# Fitting a helical minibinder to the loops of YgiN

How can a pair of helices grip a surface made mostly of loops? This site on the quinol monooxygenase YgiN from Allokutzneria mixes small nonpolar patches with exposed backbone and acidic side chains, so a binder has to cover the former while leaving the polar groups with partners or water. All structures and binding outcomes here came from computation, not measurement.

Target: MILEVAEILVQPGEEEEFEAAYRVAVTHLLGSAGCHSARLTRGVENPSRFVLFVEWESVQAHTEGFRNSPAFTRWREGIGRFLVGTPRVEHFVPAGE

Starting binder: SRRRRRLLRRLRRMIRRIRRFIRRIERMLAQARAAQRNSAENGPDGSYEEQEQQEEEIAQLARHLRRARRKLRRLQRLRRRLRRQQ

The predicted pose of the binder on its target:
Amino acid sequence: MILEVAEILVQPGEEEEFEAAYRVAVTHLLGSAGCHSARLTRGVENPSRFVLFVEWESVQAHTEGFRNSPAFTRWREGIGRFLVGTPRVEHFVPAGE
Amino acid sequence: SRRRRRLLRRLRRMIRRIRRFIRRIERMLAQARAAQRNSAENGPDGSYEEQEQQEEEIAQLARHLRRARRKLRRLQRLRRRLRRQQ
């Protein structure tokens, strides 16, 4: 299991609209081969900063499978307008309970 | 009135958040433009896909910056109106 961690910045005042768009668009992410779960979190210190946690079967399921698929296109169509800059994306393996 | 003071406090907080956001986008935009200059100075060895992506990111950041600056001006005008209603 690989954990994707994506930092997403949105414009102040657009957070709720982004959340609503995410709830619709996340079905495309969850439907992608090798995606096991997705969880969107919103910053307490900065409510305009979000972190998306996605469990993948492998890094390649995300970076090669999803990114090259029609699901990614639909995902980007659903939430792309809210993204300020390029999301910072990193991958992690479990290290503890 | 208590209502007006609550509105002014909320407005002050949003103005601060938008000002911080503008400063962050300005830094991100400066960084993106610097990266673009480095690619151009190295000549055509960079891929057209990289250059296109850099241009799109710069355009996207510029759009967000303009939107944020407009929103700041609107909020500042609203704050001035609320302060006049004494």

In the starting model, binder helix 1 lay along target Leu9 to Pro12, and helix 2 met target Leu83 to Thr86. Both reached target Pro12 and Val84. Each variant was compared with the template, meaning the best design up to that point, and all edits refer to the binder.

## 1. I18K and R67I

This pair came out far behind in the prediction. Binder Ile18 had rested on target Pro12, while Arg67 lay against target Gln11 and formed a salt bridge with Glu14. The variant could not be placed reliably, perhaps because it put charge at a nonpolar contact and removed charge from an ion pair.

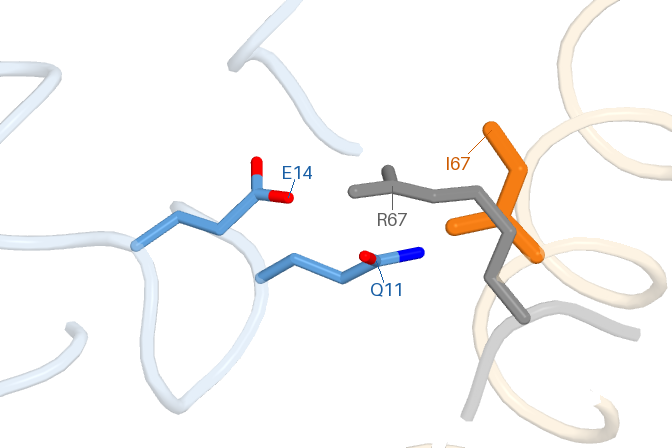
R67I near target Gln11 and Glu14, with the old side chain gray, the new one orange and target residues blue. Here and below, any dashes link polar atoms that lie close in one sampled model; the discussion ignores those that don't recur across predictions.

## 2. A68L and K71Q

These edits were computed to be strongly unfavorable. Binder Ala68 had grazed target Gln11, and Lys71 had hydrogen-bonded to the backbone of target Pro12. Leucine may have crowded the loop, or glutamine fallen short of it, but no dependable binding mode emerged to settle this.

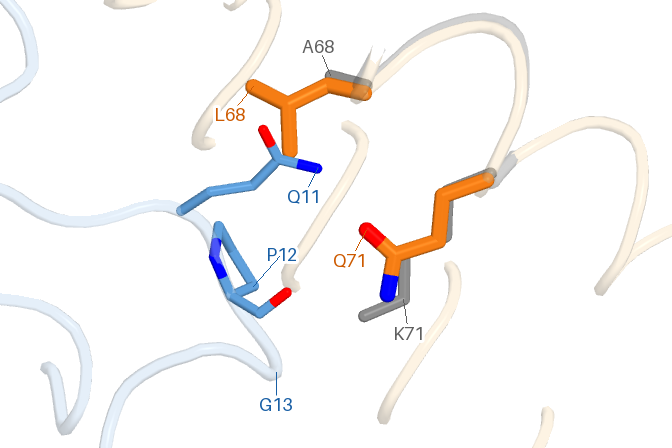
K71Q and A68L overlaid on the template's pose, by target Gln11, Pro12 and Gly13.

## 3. F21H and M28I

The prediction put this variant well behind. Binder Phe21 had spanned target Leu9, Val10, Gln11, Pro12 and Val84, whereas Met28 only brushed the site. The complex became uncertain, plausibly because histidine's smaller, polar ring covered that patch poorly.

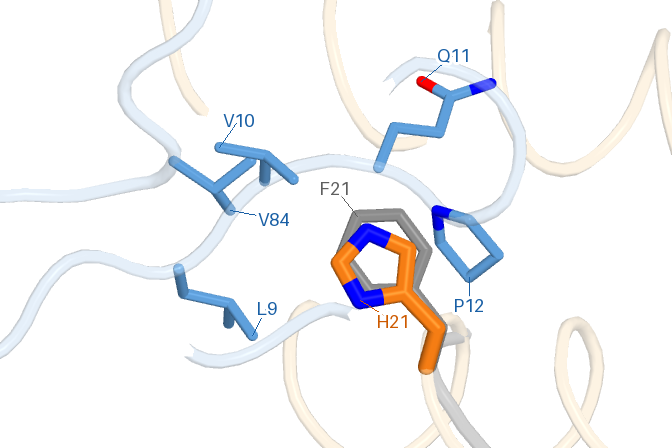
F21H overlaid on the template's pose, with target Leu9 to Pro12 and Val84.

## 4. F21Y and L61P

This combination also fell far behind in the prediction, and its docking was unreliable. Binder Leu61 had covered target Val84 and Gly85. Proline lacks a backbone NH and could have distorted helix 2, which obscured any effect of the hydroxyl added to binder position 21.

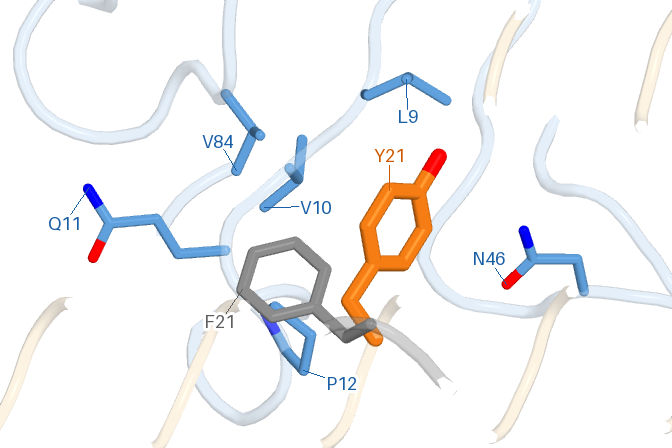
F21Y among target Leu9 to Pro12, Asn46 and Val84.

## 5. R20Q and R24I

These edits came out ahead in the prediction and became the template. Binder Arg20 had lacked a steady partner, and Gln20 just reached target Asn46. Ile24 gave up the arginine's salt bridge to target Glu7 and only skimmed Leu9 and Asn46.

Elsewhere, binder His64 gained hydrogen bonds to target Gln11, while binder Arg17 came near the like-charged target Arg42. Trimming positive charge from an arginine-rich helix may have let it seat better, though the contacts did not fully explain the gain.

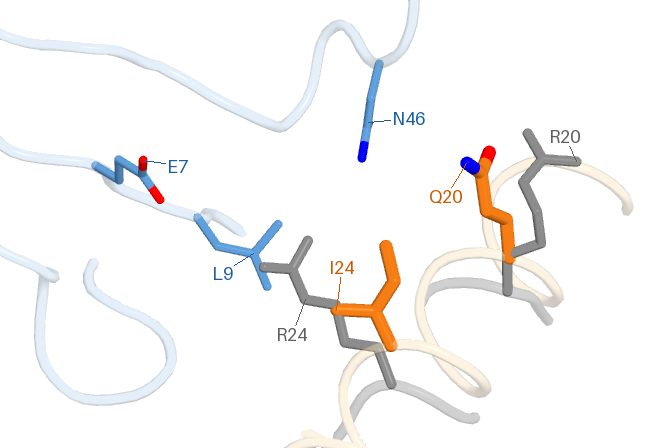
R24I and R20Q beside target Glu7, Leu9 and Asn46.

## 6. F21Y and Q60K

The computed effect was very unfavorable. Binder Tyr21 kept phenylalanine's contacts, but Lys60 lost the hydrogen bonds that glutamine had made to the backbone of target Leu83 and Gly85. Binder Leu61 also left target Val84 and Gly85, and Arg17 lost its bond to target Ser48. That pattern pointed toward position 60, without clearing the tyrosine.

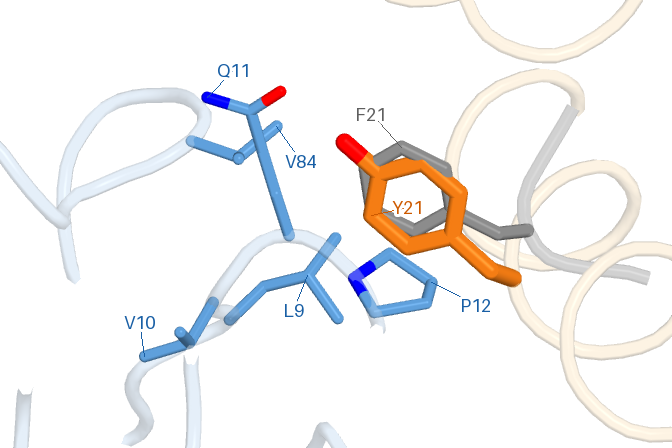
F21Y against target Leu9 to Pro12 and Val84.

## 7. Q60E and A68M

This variant trailed by a wide margin in the prediction, with no trustworthy placement. The amide of binder Gln60 could both donate and accept hydrogen bonds at target Leu83 and Gly85, whereas charged glutamate can only accept. Methionine also added bulk where binder Ala68 had skimmed target Gln11.

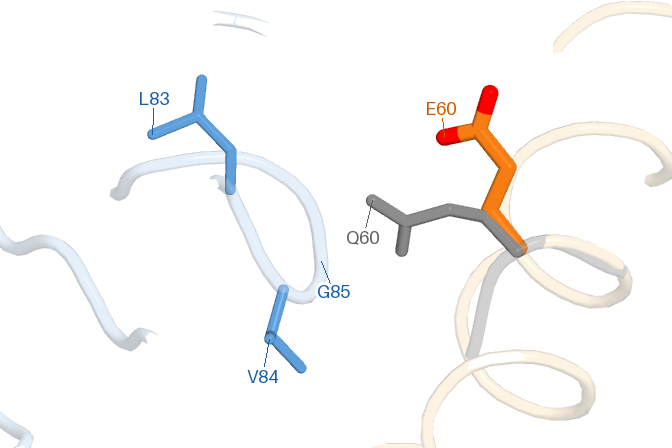
Q60E overlaid on the template's pose, facing target Leu83, Val84 and Gly85.

## 8. Q60F and K71H

Together these were computed to be highly unfavorable, and the binding mode was unresolved. Binder Phe60 could not replace the side-chain hydrogen bonds to target Leu83 and Gly85, and His71 may have been too short to reach the backbone of target Pro12.

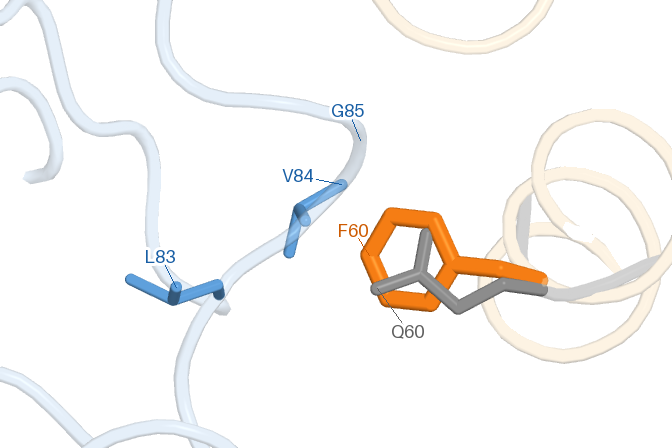
Q60F overlaid on the template's pose, near target Leu83, Val84 and Gly85.

## 9. R17Q, I18L and R67Y

The triple edit landed far behind in the prediction. It removed the binder arginines that had paired with target Glu15 and Glu14, and reshaped binder position 18 over target Pro12. Losing those salt bridges was a plausible cause, although the model was too uncertain to show it.

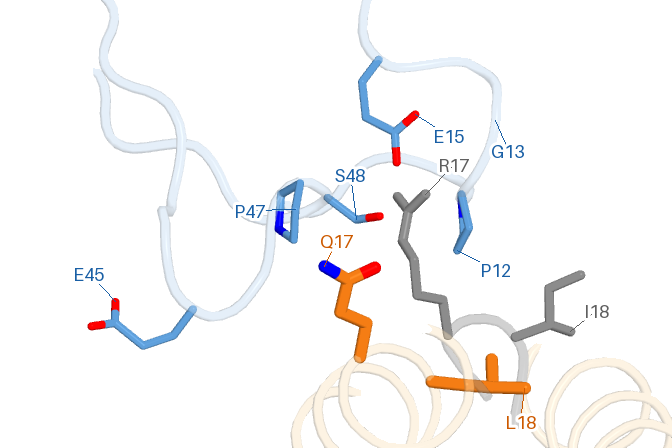
R17Q and I18L near target Pro12, Glu15, Pro47 and Ser48.

## 10. M14Y, R17E and E57D

This set was computed to be markedly unfavorable and had no reliable geometry. Charge reversal at binder position 17 would have set an acid opposite target Glu15. The variant also shortened binder Glu57, which had hydrogen-bonded to target Thr86, and replaced Met14, which had grazed target Pro12.

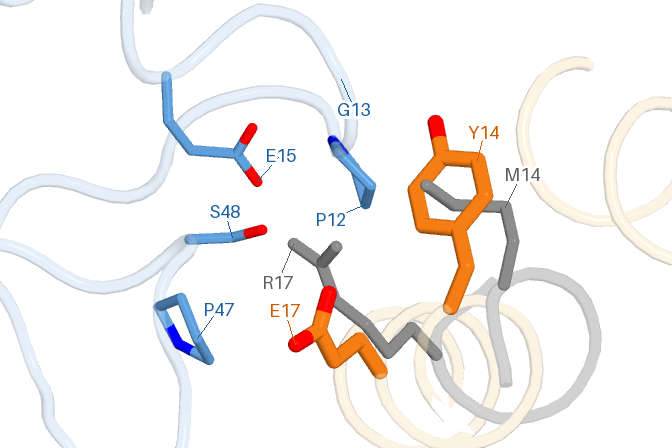
R17E and M14Y around target Pro12, Gly13, Glu15 and Ser48.

## 11. R17L, F21S and H64F

The prediction left this variant far behind, without a credible complex. Binder Leu17 and Phe64 lacked the polar side chains that had engaged target Glu15, Ser48 and Gln11. Ser21 offered little to cover target Pro12 and Val84, so any of the edits could have contributed.

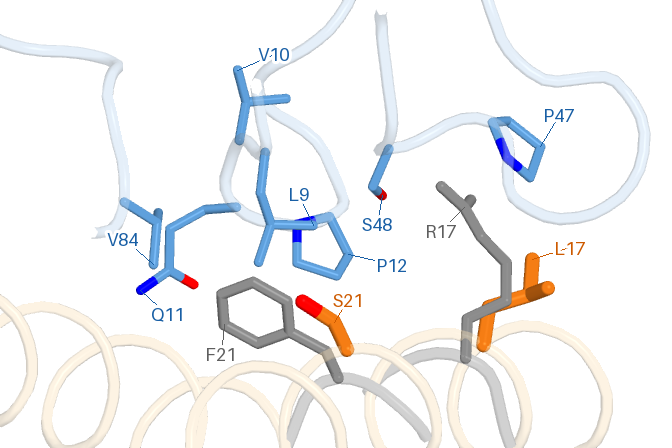
F21S and R17L overlaid on the template's pose, with target Leu9 to Pro12, Ser48 and Val84.

## 12. F21S and R67Y

Here too the computed outcome was severely unfavorable. Binder Arg17 and His64 were retained, yet the docking remained doubtful. Stripping the central ring from binder position 21, losing Arg67's salt bridge to target Glu14, or both, apparently sufficed.

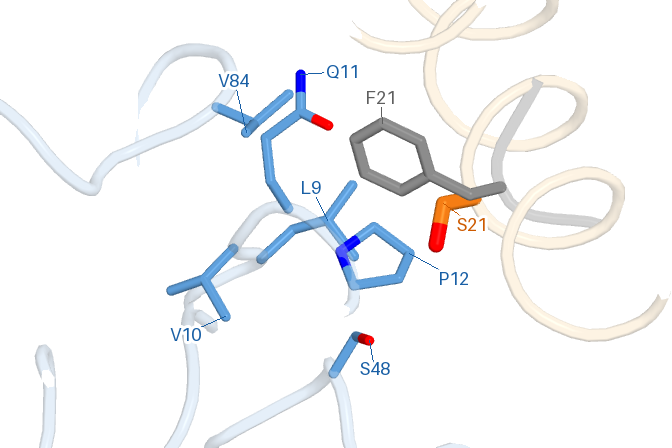
F21S overlaid on the template's pose, beside target Leu9 to Pro12 and Val84.

## 13. M14F and K71R

This pair moved ahead in the prediction and was carried forward. Where binder Met14 had only brushed target Pro12, Phe14 lay against both Pro12 and Gly13. A flat ring suits proline's ring and the backbone that glycine leaves exposed.

Binder Arg71 preserved the hydrogen bond to the target Pro12 backbone, while His64 and Arg67 each lost some contact with target Gln11. The added coverage was a likely source of the gain, but neither edit was tested alone.

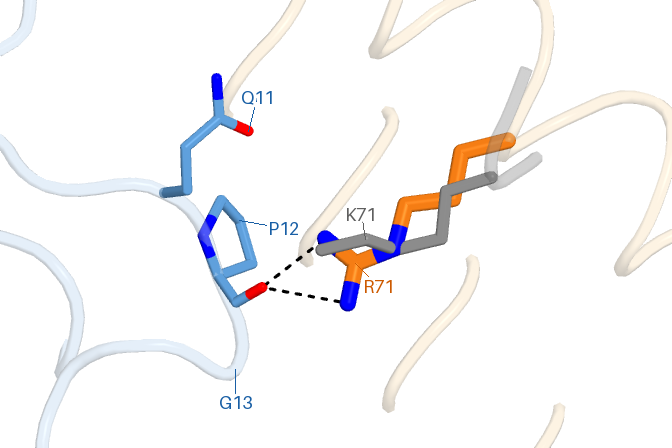
K71R next to target Gln11, Pro12 and Gly13.

## 14. F14Q and R17N

These changes came out a long way behind in the prediction. Binder Gln14 made no steady contact where the ring had covered target Pro12 and Gly13. Asn17 settled against target Pro47, abandoning arginine's salt bridge to Glu15 and hydrogen bond to Ser48.

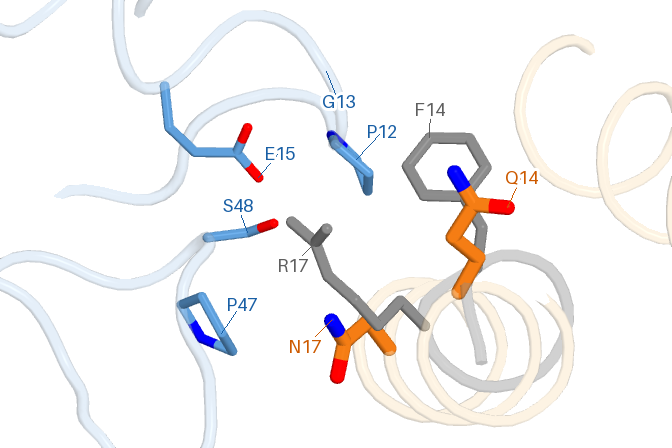
R17N and F14Q near target Pro12, Gly13, Glu15, Pro47 and Ser48.

## 15. R17N and R19T

This variant was computed to be unfavorable. Binder Asn17 again traded target Glu15 and Ser48 for Pro47, and binder Arg67 lost its salt bridge to target Glu14. Binder position 19 had no steady partner before or after, so R17N was the likelier cause. The milder drop than in variant 14 suggested that keeping Phe14 helped.

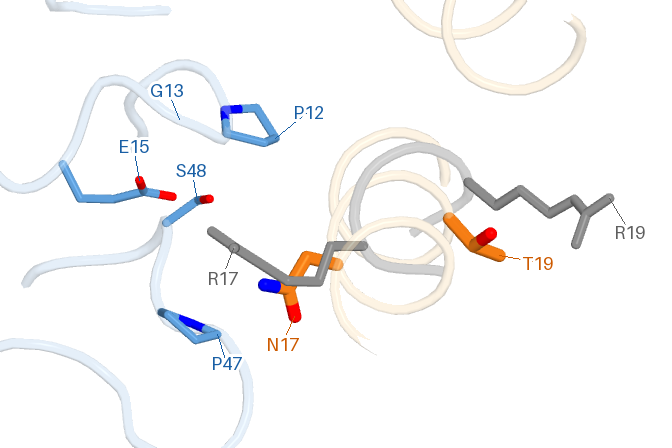
R17N and R19T, shown with target Glu15, Pro47 and Ser48.

## 16. R9A, E56A and Q60N

The prediction placed this trio ahead, making it the template. Binder Asn60 kept the hydrogen bonds to the backbone of target Leu83 and Gly85, while binder positions 9 and 56 had no steady target contact in either form.

Binder His64, Arg67 and Arg71 all gained contact with target Gln11, though Glu57 lost a hydrogen bond to target Thr86. The shorter amide may have adjusted how helix 2 sat, and the helix-favoring alanines may also have helped.

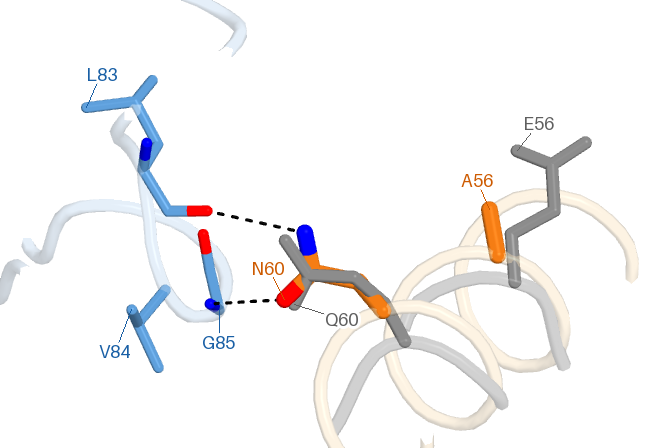
Q60N and E56A, shown with target Leu83, Val84 and Gly85.

## 17. R17K and H64Y

Both edits together were computed to be deeply unfavorable, leaving the placement uncertain. Binder Lys17 kept the charge but lacked the branched guanidinium group of the arginine that had engaged target Glu15 and Ser48. Tyr64 may have been too large where histidine had bonded to target Gln11 and touched Val84.

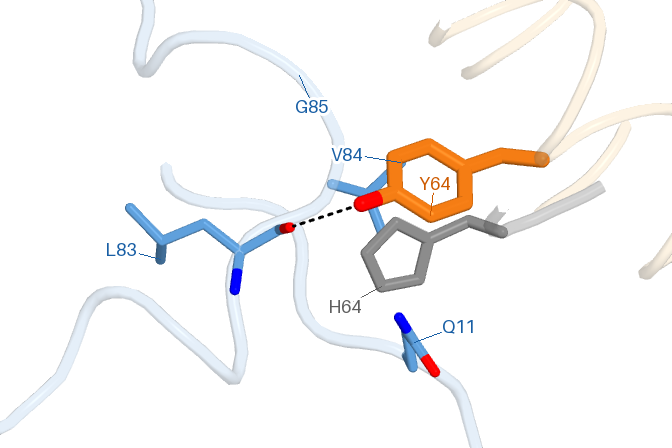
H64Y between target Gln11 and Leu83 to Gly85.

## 18. F21L and I24M

This variant came out behind in the prediction. Binder Leu21 still met target Gln11 and Pro12 but no longer covered Leu9, Val10 or Val84. Binder Met24 made fuller contact with target Leu9, and Arg17 and Glu57 gained contacts with target Pro12 and Thr86 respectively. Those additions apparently did not replace the ring's reach across the site.

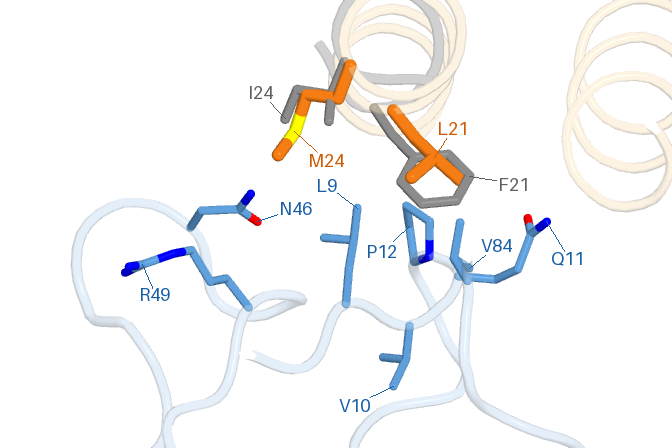
F21L and I24M among target Leu9 to Pro12, Asn46 and Val84.

## What this target wants from a binder

Variant 16 was the best overall, carrying R9A, M14F, R20Q, R24I, E56A, Q60N and K71R. It came out far ahead of the start in the prediction, with a confidently modelled interface.

Final binder: SRRRRRLLARLRRFIRRIRQFIRIIERMLAQARAAQRNSAENGPDGSYEEQEQQEAEIANLARHLRRARRRLRRLQRLRRRLRRQQ

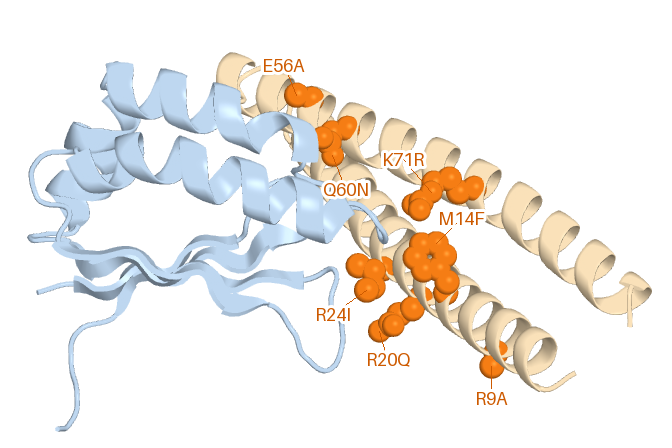
The final complex, with the target pale blue, the binder pale orange and side chains changed from the start as orange spheres.

The predictions favored a nonpolar core around target Pro12 and Val84. Binder Phe21 bridged the two loops, Phe14 and Ile18 covered the Pro12 side, and Ile25 and Leu61 covered the Val84 side.

Around that core they favored closely matched polar groups. Binder Arg17 and Arg67 paired with target Glu15 and Glu14, His64 bonded to target Gln11, and Arg71 reached both Gln11 and the Pro12 backbone. A neutral amide at binder position 60 suited the backbone of target Leu83 and Gly85, with binder Glu57 bonding to target Thr86 nearby. Arginine was dispensable at binder positions 9, 20 and 24.

Since edits always came in groups, the cautions are inferences. The predictions argued against smaller or more polar replacements for Phe21, replacing Arg17 or Arg67, charged or aromatic residues at position 60, larger side chains at 64 or 68, and proline within helix 2.